Target, a YebF family protein from Enterobacterales: MIKIALTVFIMLMAFNSYASLPASSLACKDEAFKDAKKLLSFYRDNDDRIEIDDSIQPLARIKNPANKNQSFDVLEVWGTIYKGKYRMRLIYSTDSDCLLMGEEILEYANL

Starting binder, an antibody Fv: VH: QVQLVQSGAEVKKPGASVKVSCKAFGYTFTYKAIHWVRQAPGQGLEWVGWINPDSGGTNYAQKFQGRVTMTRDTSISTAYMELSRLRSDDTAVYYCARTTNGFWSLGIWGQGTMVTVSS VL: DIQMTQSPSSVSASVGDRVTIACRASESISSYLNWYQQRPGKAPQLLIYAADNLESGVPSRFSGSGSGTDFTLTINSLQPEDFATYYCQQFYRMPFTFGGGTKLEIK

Here is the predicted structure of the unmutated complex.
Amino acid sequence: MIKIALTVFIMLMAFNSYASLPASSLACKDEAFKDAKKLLSFYRDNDDRIEIDDSIQPLARIKNPANKNQSFDVLEVWGTIYKGKYRMRLIYSTDSDCLLMGEEILEYANL
Amino acid sequence: QVQLVQSGAEVKKPGASVKVSCKAFGYTFTYKAIHWVRQAPGQGLEWVGWINPDSGGTNYAQKFQGRVTMTRDTSISTAYMELSRLRSDDTAVYYCARTTNGFWSLGIWGQGTMVTVSS
Amino acid sequence: DIQMTQSPSSVSASVGDRVTIACRASESISSYLNWYQQRPGKAPQLLIYAADNLESGVPSRFSGSGSGTDFTLTINSLQPEDFATYYCQQFYRMPFTFGGGTKLEIK
Repeated sequence: MIKIALTVFIMLMAFNSYASLPASSLACKDEAFKDAKKLLSFYRDNDDRIEIDDSIQPLARIKNPANKNQSFDVLEVWGTIYKGKYRMRLIYSTDSDCLLMGEEILEYANL
Repeated sequence: QVQLVQSGAEVKKPGASVKVSCKAFGYTFTYKAIHWVRQAPGQGLEWVGWINPDSGGTNYAQKFQGRVTMTRDTSISTAYMELSRLRSDDTAVYYCARTTNGFWSLGIWGQGTMVTVSS
Repeated sequence: DIQMTQSPSSVSASVGDRVTIACRASESISSYLNWYQQRPGKAPQLLIYAADNLESGVPSRFSGSGSGTDFTLTINSLQPEDFATYYCQQFYRMPFTFGGGTKLEIK
């Protein structure tokens, strides 16, 4: 039986950046949906047409700028108000029982 | 699994009221609007209205204004539609439905509840 | 109210055919139109949302197009399970009216 020798060409590349942090866990998923609802409700003055999407996207974790040994989960939740779309990113300390460390909302053009 | 389960068939006399229930499973009930759509036998679909399960806010098609009341009980993840002063032309299958994509696209439907109005 | 007119009211076709169903709005609804399939005795199922977006799990032989007042649903290479009634619905403004339906029958 002929063994197929796979010649693996390993190029040692100079590392010129930090490796990206791993994807966030879903530990704070329930908090993210609640906080996204609150954020959108505040941003759009409790519009009665607010809906929060079923899906959640874990993004890469981010480091605490004040403590390099600590990182945070970043969870992305989308919402809609009728024809409008909203991207929300919620930042959590999983070590602090999902303490909300920061939040972002971006309104996209209506379809 | 996301699912809407409706109450069973009803037979009513003209002038009575009917209350149909719609229990939600597999998602957070207050995050998505619940729509009600009916279909008379052999006929097309007719939008009745919607409810925001969080606030309890409602909007009804003008045709049903004054006869329909939509409510919910968030503690049991259940929406209700009550139709009063029933007429024979209210005989239909009544569906509850939930949005899936934020364009009020009704991606999740209950199994339907047959309401028959006859003397 | 925005009237939604579907044509034809019924169409006969064979497995493997290409079928086109039209939906016309009485006023511009931009792209705010959904398409549903309903098999006999079953609840409707969403096929297409916002004119041309395929719902998750719907076969790629279904497609939607149009904007403004004129919309089409196209089924390429018709399958036995596609014999059903098809409805459009506008969500531009309340009440969110449906078209009258198009019944697709086996030839």

The site centres on a largely acidic target loop, Asp48 to Asp54, flanked by helix residues Phe33 and Lys37 and a second loop bearing Tyr82 and Lys83. HC and LC mark the binder's heavy and light chains, each numbered sequentially. Every structure and binding outcome here is computed, and none is measured.

## Round 1: HC 99 and 100

Q: HC Thr99 packs against and hydrogen-bonds to target Glu51, while HC Thr100 has no lasting contact. With threonine 99 to serine and threonine 100 to arginine, is binding better or worse?

A: Better; predicted binding improves, and this becomes the parent sequence. Serine keeps the hydrogen bond without the packing, and arginine finds no steady partner. The contacts do not explain the gain.

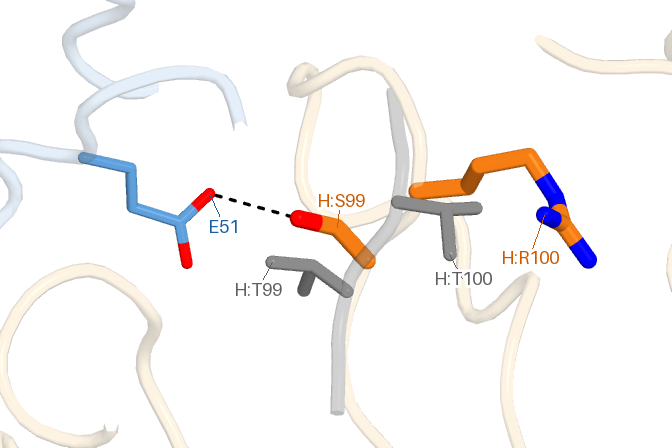
HC threonine 99 to serine and threonine 100 to arginine, with old side chains gray, new ones orange and target Glu51 blue. In every panel, a dashed line is a polar contact in that particular model; the text follows the consensus of the predictions, so the two can differ.

## Round 2: LC 92

Q: LC Tyr92 makes a backbone hydrogen bond to target Tyr82. Any binding penalty from tyrosine 92 to aspartate?

A: None; it is a predicted bonus, and the edit is kept. Aspartate makes a backbone hydrogen bond and a salt bridge to target Lys83. The charge pairing probably outweighs the loss of LC Arg93's backbone bond to target Tyr82.

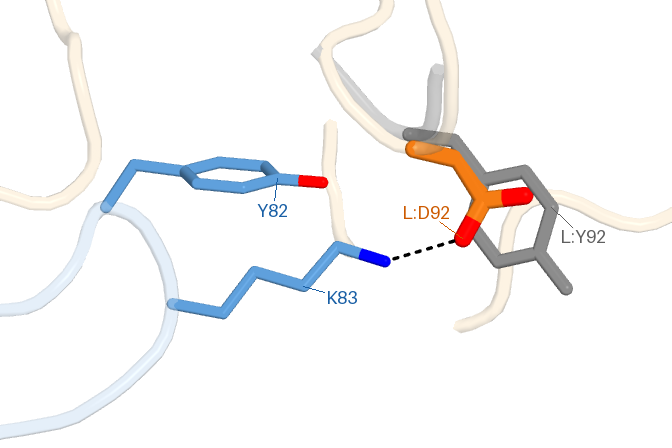
LC tyrosine 92 to aspartate, with target Tyr82 and Lys83.

## Round 3: LC 96

Q: LC Phe96 rests against target Tyr82. True or false: phenylalanine 96 to valine boosts affinity.

A: False; predicted affinity stays about level, and the parent sequence stands. Valine loses that contact, and HC Phe103 leaves target Leu111, suggesting that neither contact is essential.

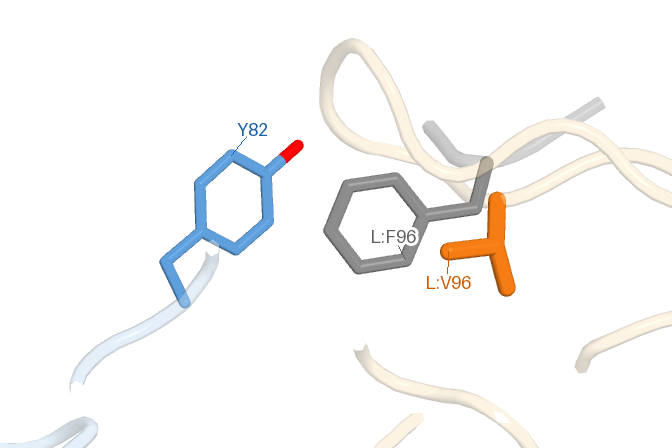
LC phenylalanine 96 to valine, with target Tyr82.

## Round 4: HC 54 and 102

Q: HC Asp54 forms a salt bridge with target Lys37, and HC Gly102 grazes target Glu51, Thr80 and Tyr82. Would aspartate 54 to proline with glycine 102 to proline compromise the hold?

A: Yes, the modelled hold weakens greatly, and both edits are dropped. No reliable bound arrangement emerges. The lost charge or proline's stiffening of either loop could be responsible.

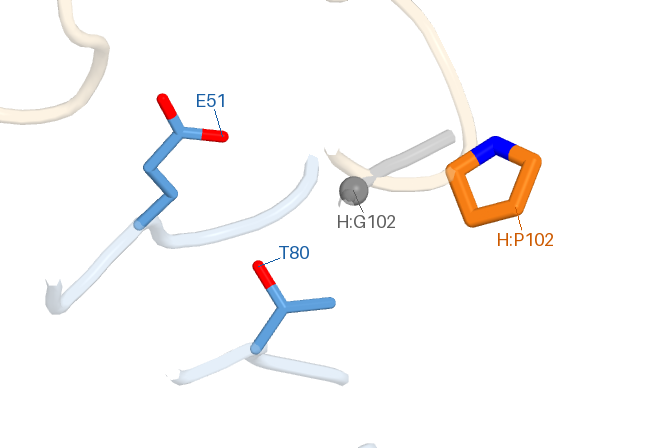
HC glycine 102 to proline, with target Glu51 and Thr80.

## Round 5: HC 31

Q: HC Tyr31 lies against target Phe33, Lys37 and Ile52, bonding backbone to backbone with the last. After tyrosine 31 to serine, does the binder attach better?

A: No, it is predicted to attach far less well, so tyrosine stays. Serine retains the target Ile52 contacts but loses the helix packing. A new backbone bond from HC Thr30 to target Lys37 apparently cannot replace the ring's broad surface.

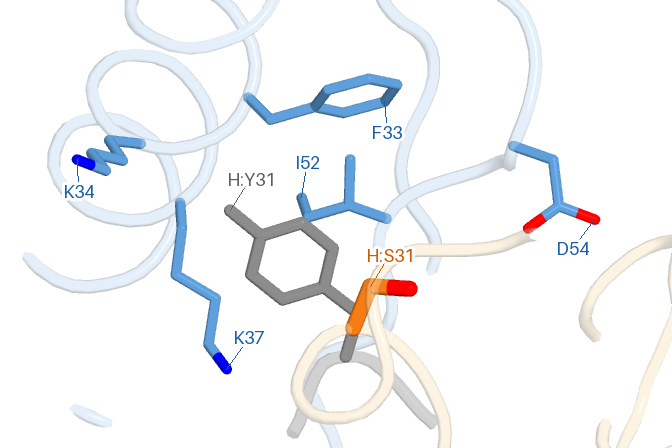
HC tyrosine 31 to serine, with target Phe33, Lys37 and Ile52.

## Round 6: HC 27

Q: HC Tyr27 only brushes target Asp54. With tyrosine 27 to arginine, does the variant bind the target better or worse than the parent sequence?

A: Much worse; predicted binding drops, and the edit is discarded. The binder cannot be placed with confidence. So light a contact hardly explains this, but the tyrosine may support the loop carrying HC Tyr31.

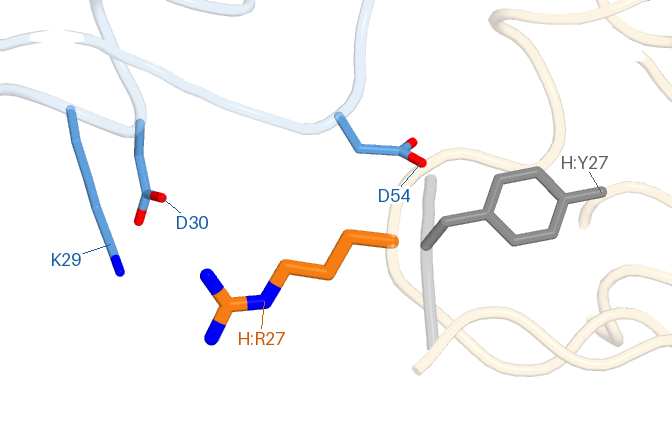
HC tyrosine 27 to arginine, overlaid on the parent's pose, with target Lys29, Asp30 and Asp54.

## Round 7: HC 27

Q: Any binding penalty from HC tyrosine 27 to lysine, replacing the same ring that skims target Asp54?

A: Yes, a large predicted penalty, and tyrosine remains. Placement is again uncertain. Both positive replacements fare badly despite the nearby acid, which fits a structural role for the ring.

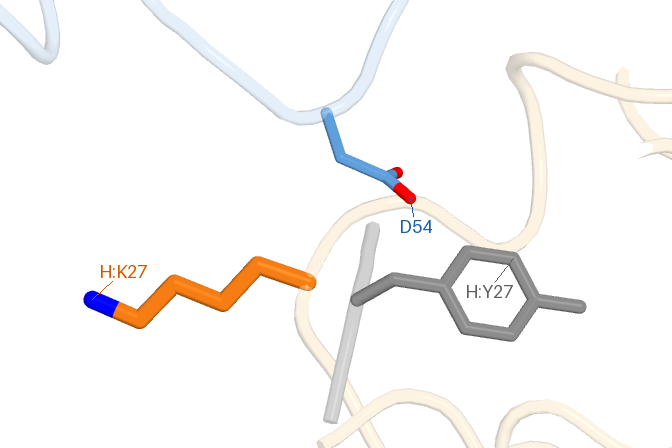
HC tyrosine 27 to lysine, overlaid on the parent's pose, with target Asp54.

## Round 8: HC 99

Q: HC Ser99 hydrogen-bonds to target Glu51. True or false: serine 99 to glycine boosts affinity.

A: False; computed affinity falls sharply, so serine stays. Glycine makes no steady contact, and HC Phe103 loses its packing against target Lys83. The hydroxyl shared by serine and threonine probably matters, and glycine may also loosen the loop.

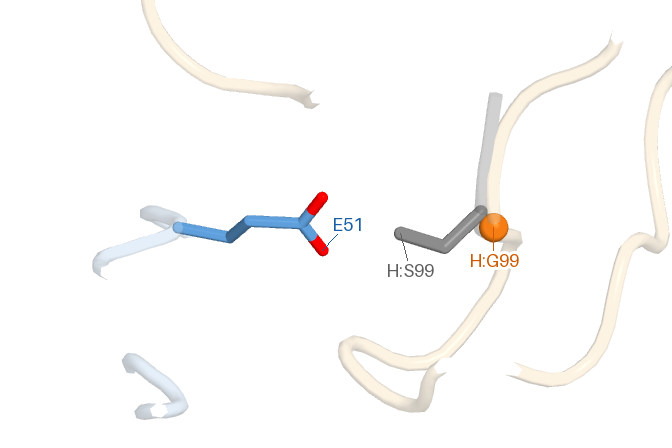
HC serine 99 to glycine, with target Glu51.

## Round 9: HC 98 and 104

Q: HC Arg98 forms a salt bridge with target Asp54, while HC Trp104 lies against target Arg49 and Tyr82 and hydrogen-bonds to Glu51. Would arginine 98 to asparagine with tryptophan 104 to leucine compromise the hold?

A: Yes, severely in the prediction, and neither is kept. Asparagine has no steady partner, leucine reaches only target Tyr82, and HC Tyr31 loses target Phe33. Lost charge pairing and lost aromatic surface are both plausible causes.

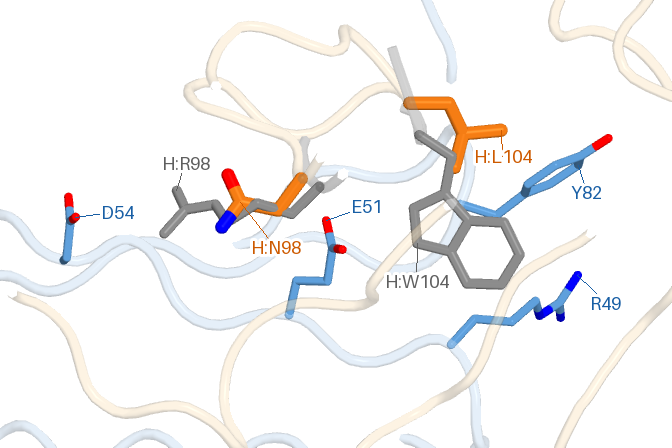
HC arginine 98 to asparagine and tryptophan 104 to leucine, with target Arg49, Glu51, Asp54 and Tyr82.

## Round 10: HC 31 and 32

Q: HC Tyr31 contacts target Phe33, Lys37 and Ile52, while HC Lys32 leans on target Glu51 and pairs with Asp53. After tyrosine 31 to phenylalanine and lysine 32 to arginine, does the binder attach better?

A: No, modelled attachment is far poorer, and the parent sequence stands. Phenylalanine keeps tyrosine's contacts, and arginine adds salt bridges to target Glu51 and Asp54 and a bond to the Ile52 backbone. These richer contacts leave the drop unexplained, and either edit could cause it.

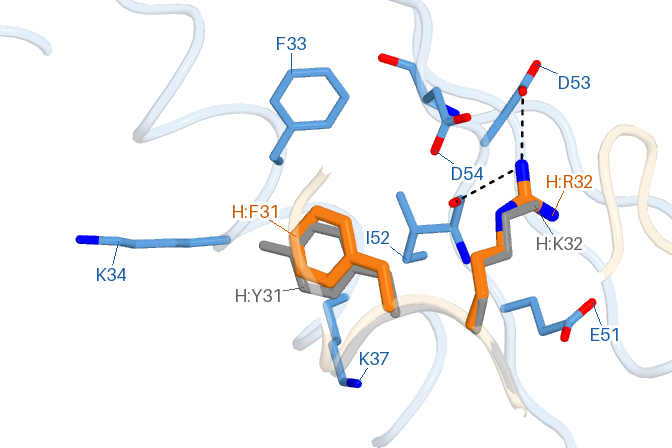
HC tyrosine 31 to phenylalanine and lysine 32 to arginine, with target Phe33, Lys37 and Glu51 through Asp54.

## Round 11: HC 53 and LC 91

Q: HC Pro53 has no lasting contact, and LC Phe91 lightly touches target Tyr82 and Lys83. With proline 53 to threonine and phenylalanine 91 to tyrosine, is binding better or worse?

A: Worse; predicted binding drops, and both are set aside. Threonine gains no contact, tyrosine grazes only target Lys83, and HC Phe103 leaves target Leu111. The contacts offer no clear cause, though proline may help shape its loop.

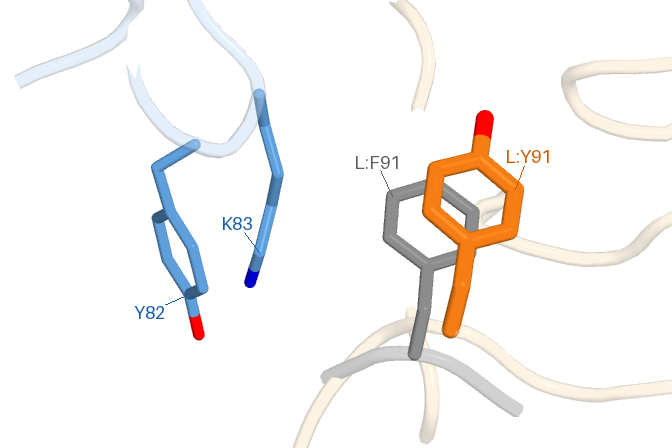
LC phenylalanine 91 to tyrosine, with target Tyr82 and Lys83.

## Round 12: HC 33

Q: HC Ala33 makes a backbone hydrogen bond to target Glu51. Any binding penalty from alanine 33 to leucine?

A: None; predicted binding improves, and leucine joins the parent sequence. It keeps the bond and also packs against target Glu51, probably filling space that alanine leaves empty.

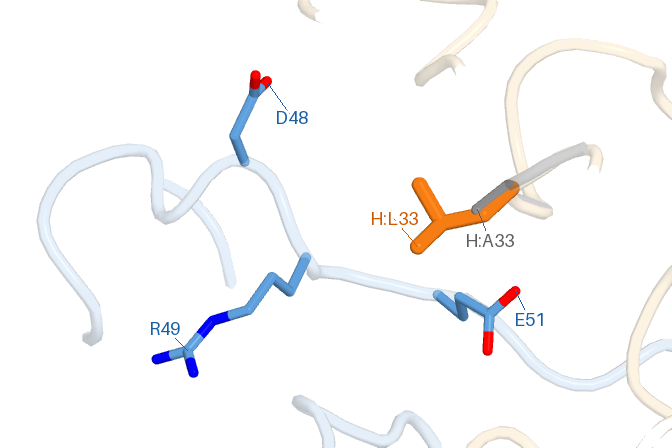
HC alanine 33 to leucine, with target Asp48, Arg49 and Glu51.

## Round 13: LC 92 and 93

Q: LC Asp92 has backbone bonds to target Tyr82 and Lys83 and a salt bridge to the latter, while LC Arg93 skims target Tyr82. True or false: aspartate 92 to tyrosine with arginine 93 to valine boosts affinity.

A: False; predicted affinity goes down, and neither is kept. Both new residues make backbone bonds to target Tyr82, but the salt bridge disappears, as does a bond from HC Asn52 to target Asp48. Round 2 points to the lost aspartate, though valine may contribute.

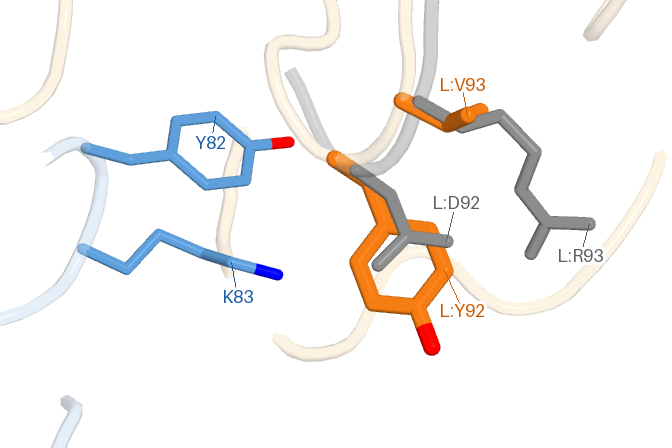
LC aspartate 92 to tyrosine and arginine 93 to valine, with target Tyr82 and Lys83.

## Round 14: HC 52

Q: HC Asn52 nestles against target Asp48, hydrogen-bonding to its backbone and side chain. Would asparagine 52 to arginine compromise the hold?

A: Yes, the expected hold is far weaker, so asparagine stays. No dependable complex is predicted. Despite its complementary charge, arginine is probably too long to reproduce those close bonds.

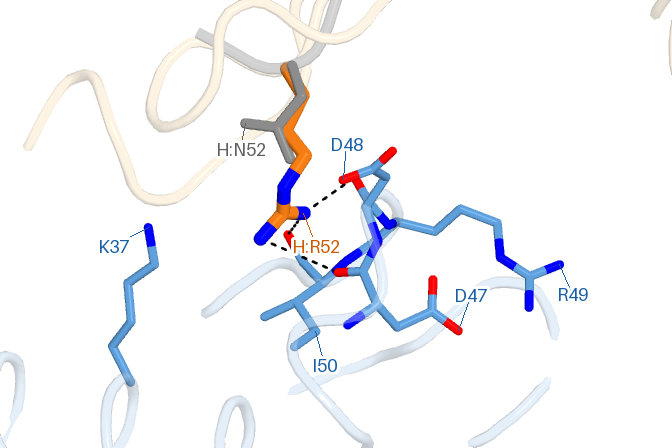
HC asparagine 52 to arginine, with target Lys37 and Asp47 through Ile50.

## Round 15: HC 55 and LC 93

Q: HC Ser55 hydrogen-bonds to target Asp48, and LC Arg93 brushes target Tyr82. After serine 55 to aspartate and arginine 93 to lysine, does the binder attach better?

A: No, it is predicted to attach less well, and both are dropped. Lysine still brushes target Tyr82, but aspartate sits near target Asp48, which loses a bond to HC Asn52. HC Leu33 gains packing against target Arg49, while HC Phe103 loses target Lys83. Repulsion between the acids is a likely cause, though neither edit is tested alone.

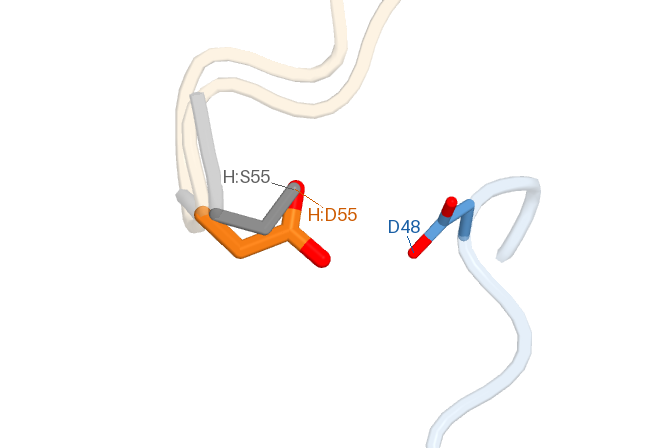
HC serine 55 to aspartate, with target Asp48.

## Round 16: HC 100 and LC 96

Q: HC Arg100 has no steady contact, and LC Phe96 rests against target Tyr82. With arginine 100 to threonine and phenylalanine 96 to isoleucine, is binding better or worse?

A: Better; predicted binding improves, and both are kept. Neither new residue steadily touches the target, but HC Leu33 now packs against target Arg49, and LC Phe91 against target Lys83. The pair may help neighbouring residues settle, and the credit cannot be divided.

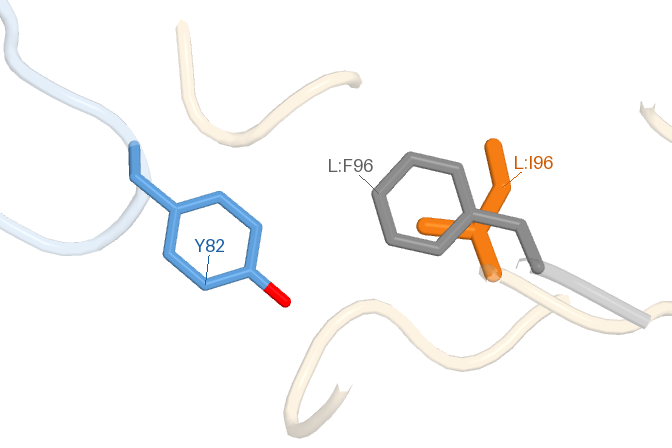
LC phenylalanine 96 to isoleucine, with target Tyr82.

## The resulting design

Round 16 gives the best design overall: VH: QVQLVQSGAEVKKPGASVKVSCKAFGYTFTYKLIHWVRQAPGQGLEWVGWINPDSGGTNYAQKFQGRVTMTRDTSISTAYMELSRLRSDDTAVYYCARSTNGFWSLGIWGQGTMVTVSS VL: DIQMTQSPSSVSASVGDRVTIACRASESISSYLNWYQQRPGKAPQLLIYAADNLESGVPSRFSGSGSGTDFTLTINSLQPEDFATYYCQQFDRMPITFGGGTKLEIK

It carries HC Leu33, HC Ser99, LC Asp92 and LC Ile96, with HC 100 back to threonine. Its predicted binding is far better than the starting design's, and its interface is confidently modelled.

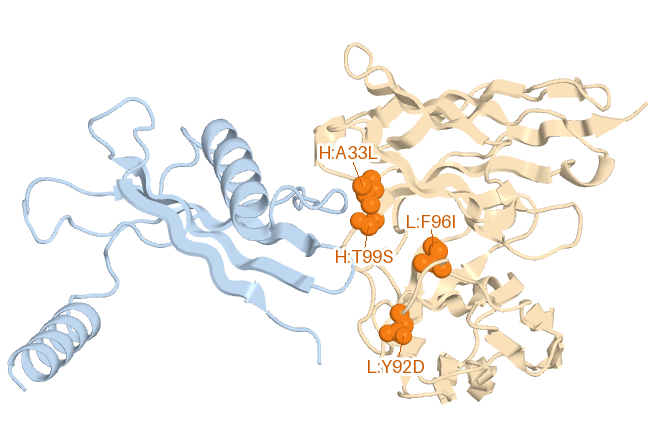
The final complex, with the target pale blue, the binder pale orange and side chains that differ from the start as orange spheres.

## What this target wants

Along the target's acidic loop, the predictions favor compact, neutral hydrogen-bonding residues: HC Asn52 and Ser55 for target Asp48, and HC Ser99 for target Glu51. Leucine at HC 33 adds useful packing. Positive HC Lys32 and Arg98 pair with target Asp53 and Asp54, although they, like HC Ser55, are edited only alongside other positions.

On the flanks, the predictions favor the ring of HC Tyr31 against the helix and an acid at LC 92 facing target Lys83. The best design also retains bulky HC Trp104 against target Arg49 and Tyr82, and HC Asp54 opposite target Lys37. LC 96 needs no ring.

The predictions argue against positive residues at HC 27, serine at HC 31, arginine at HC 52 and glycine at HC 99. Less certainly, they disfavor an acid beside target Asp48 and prolines at HC 54 and 102. Opposite charge appears to help only where the side chain also fits.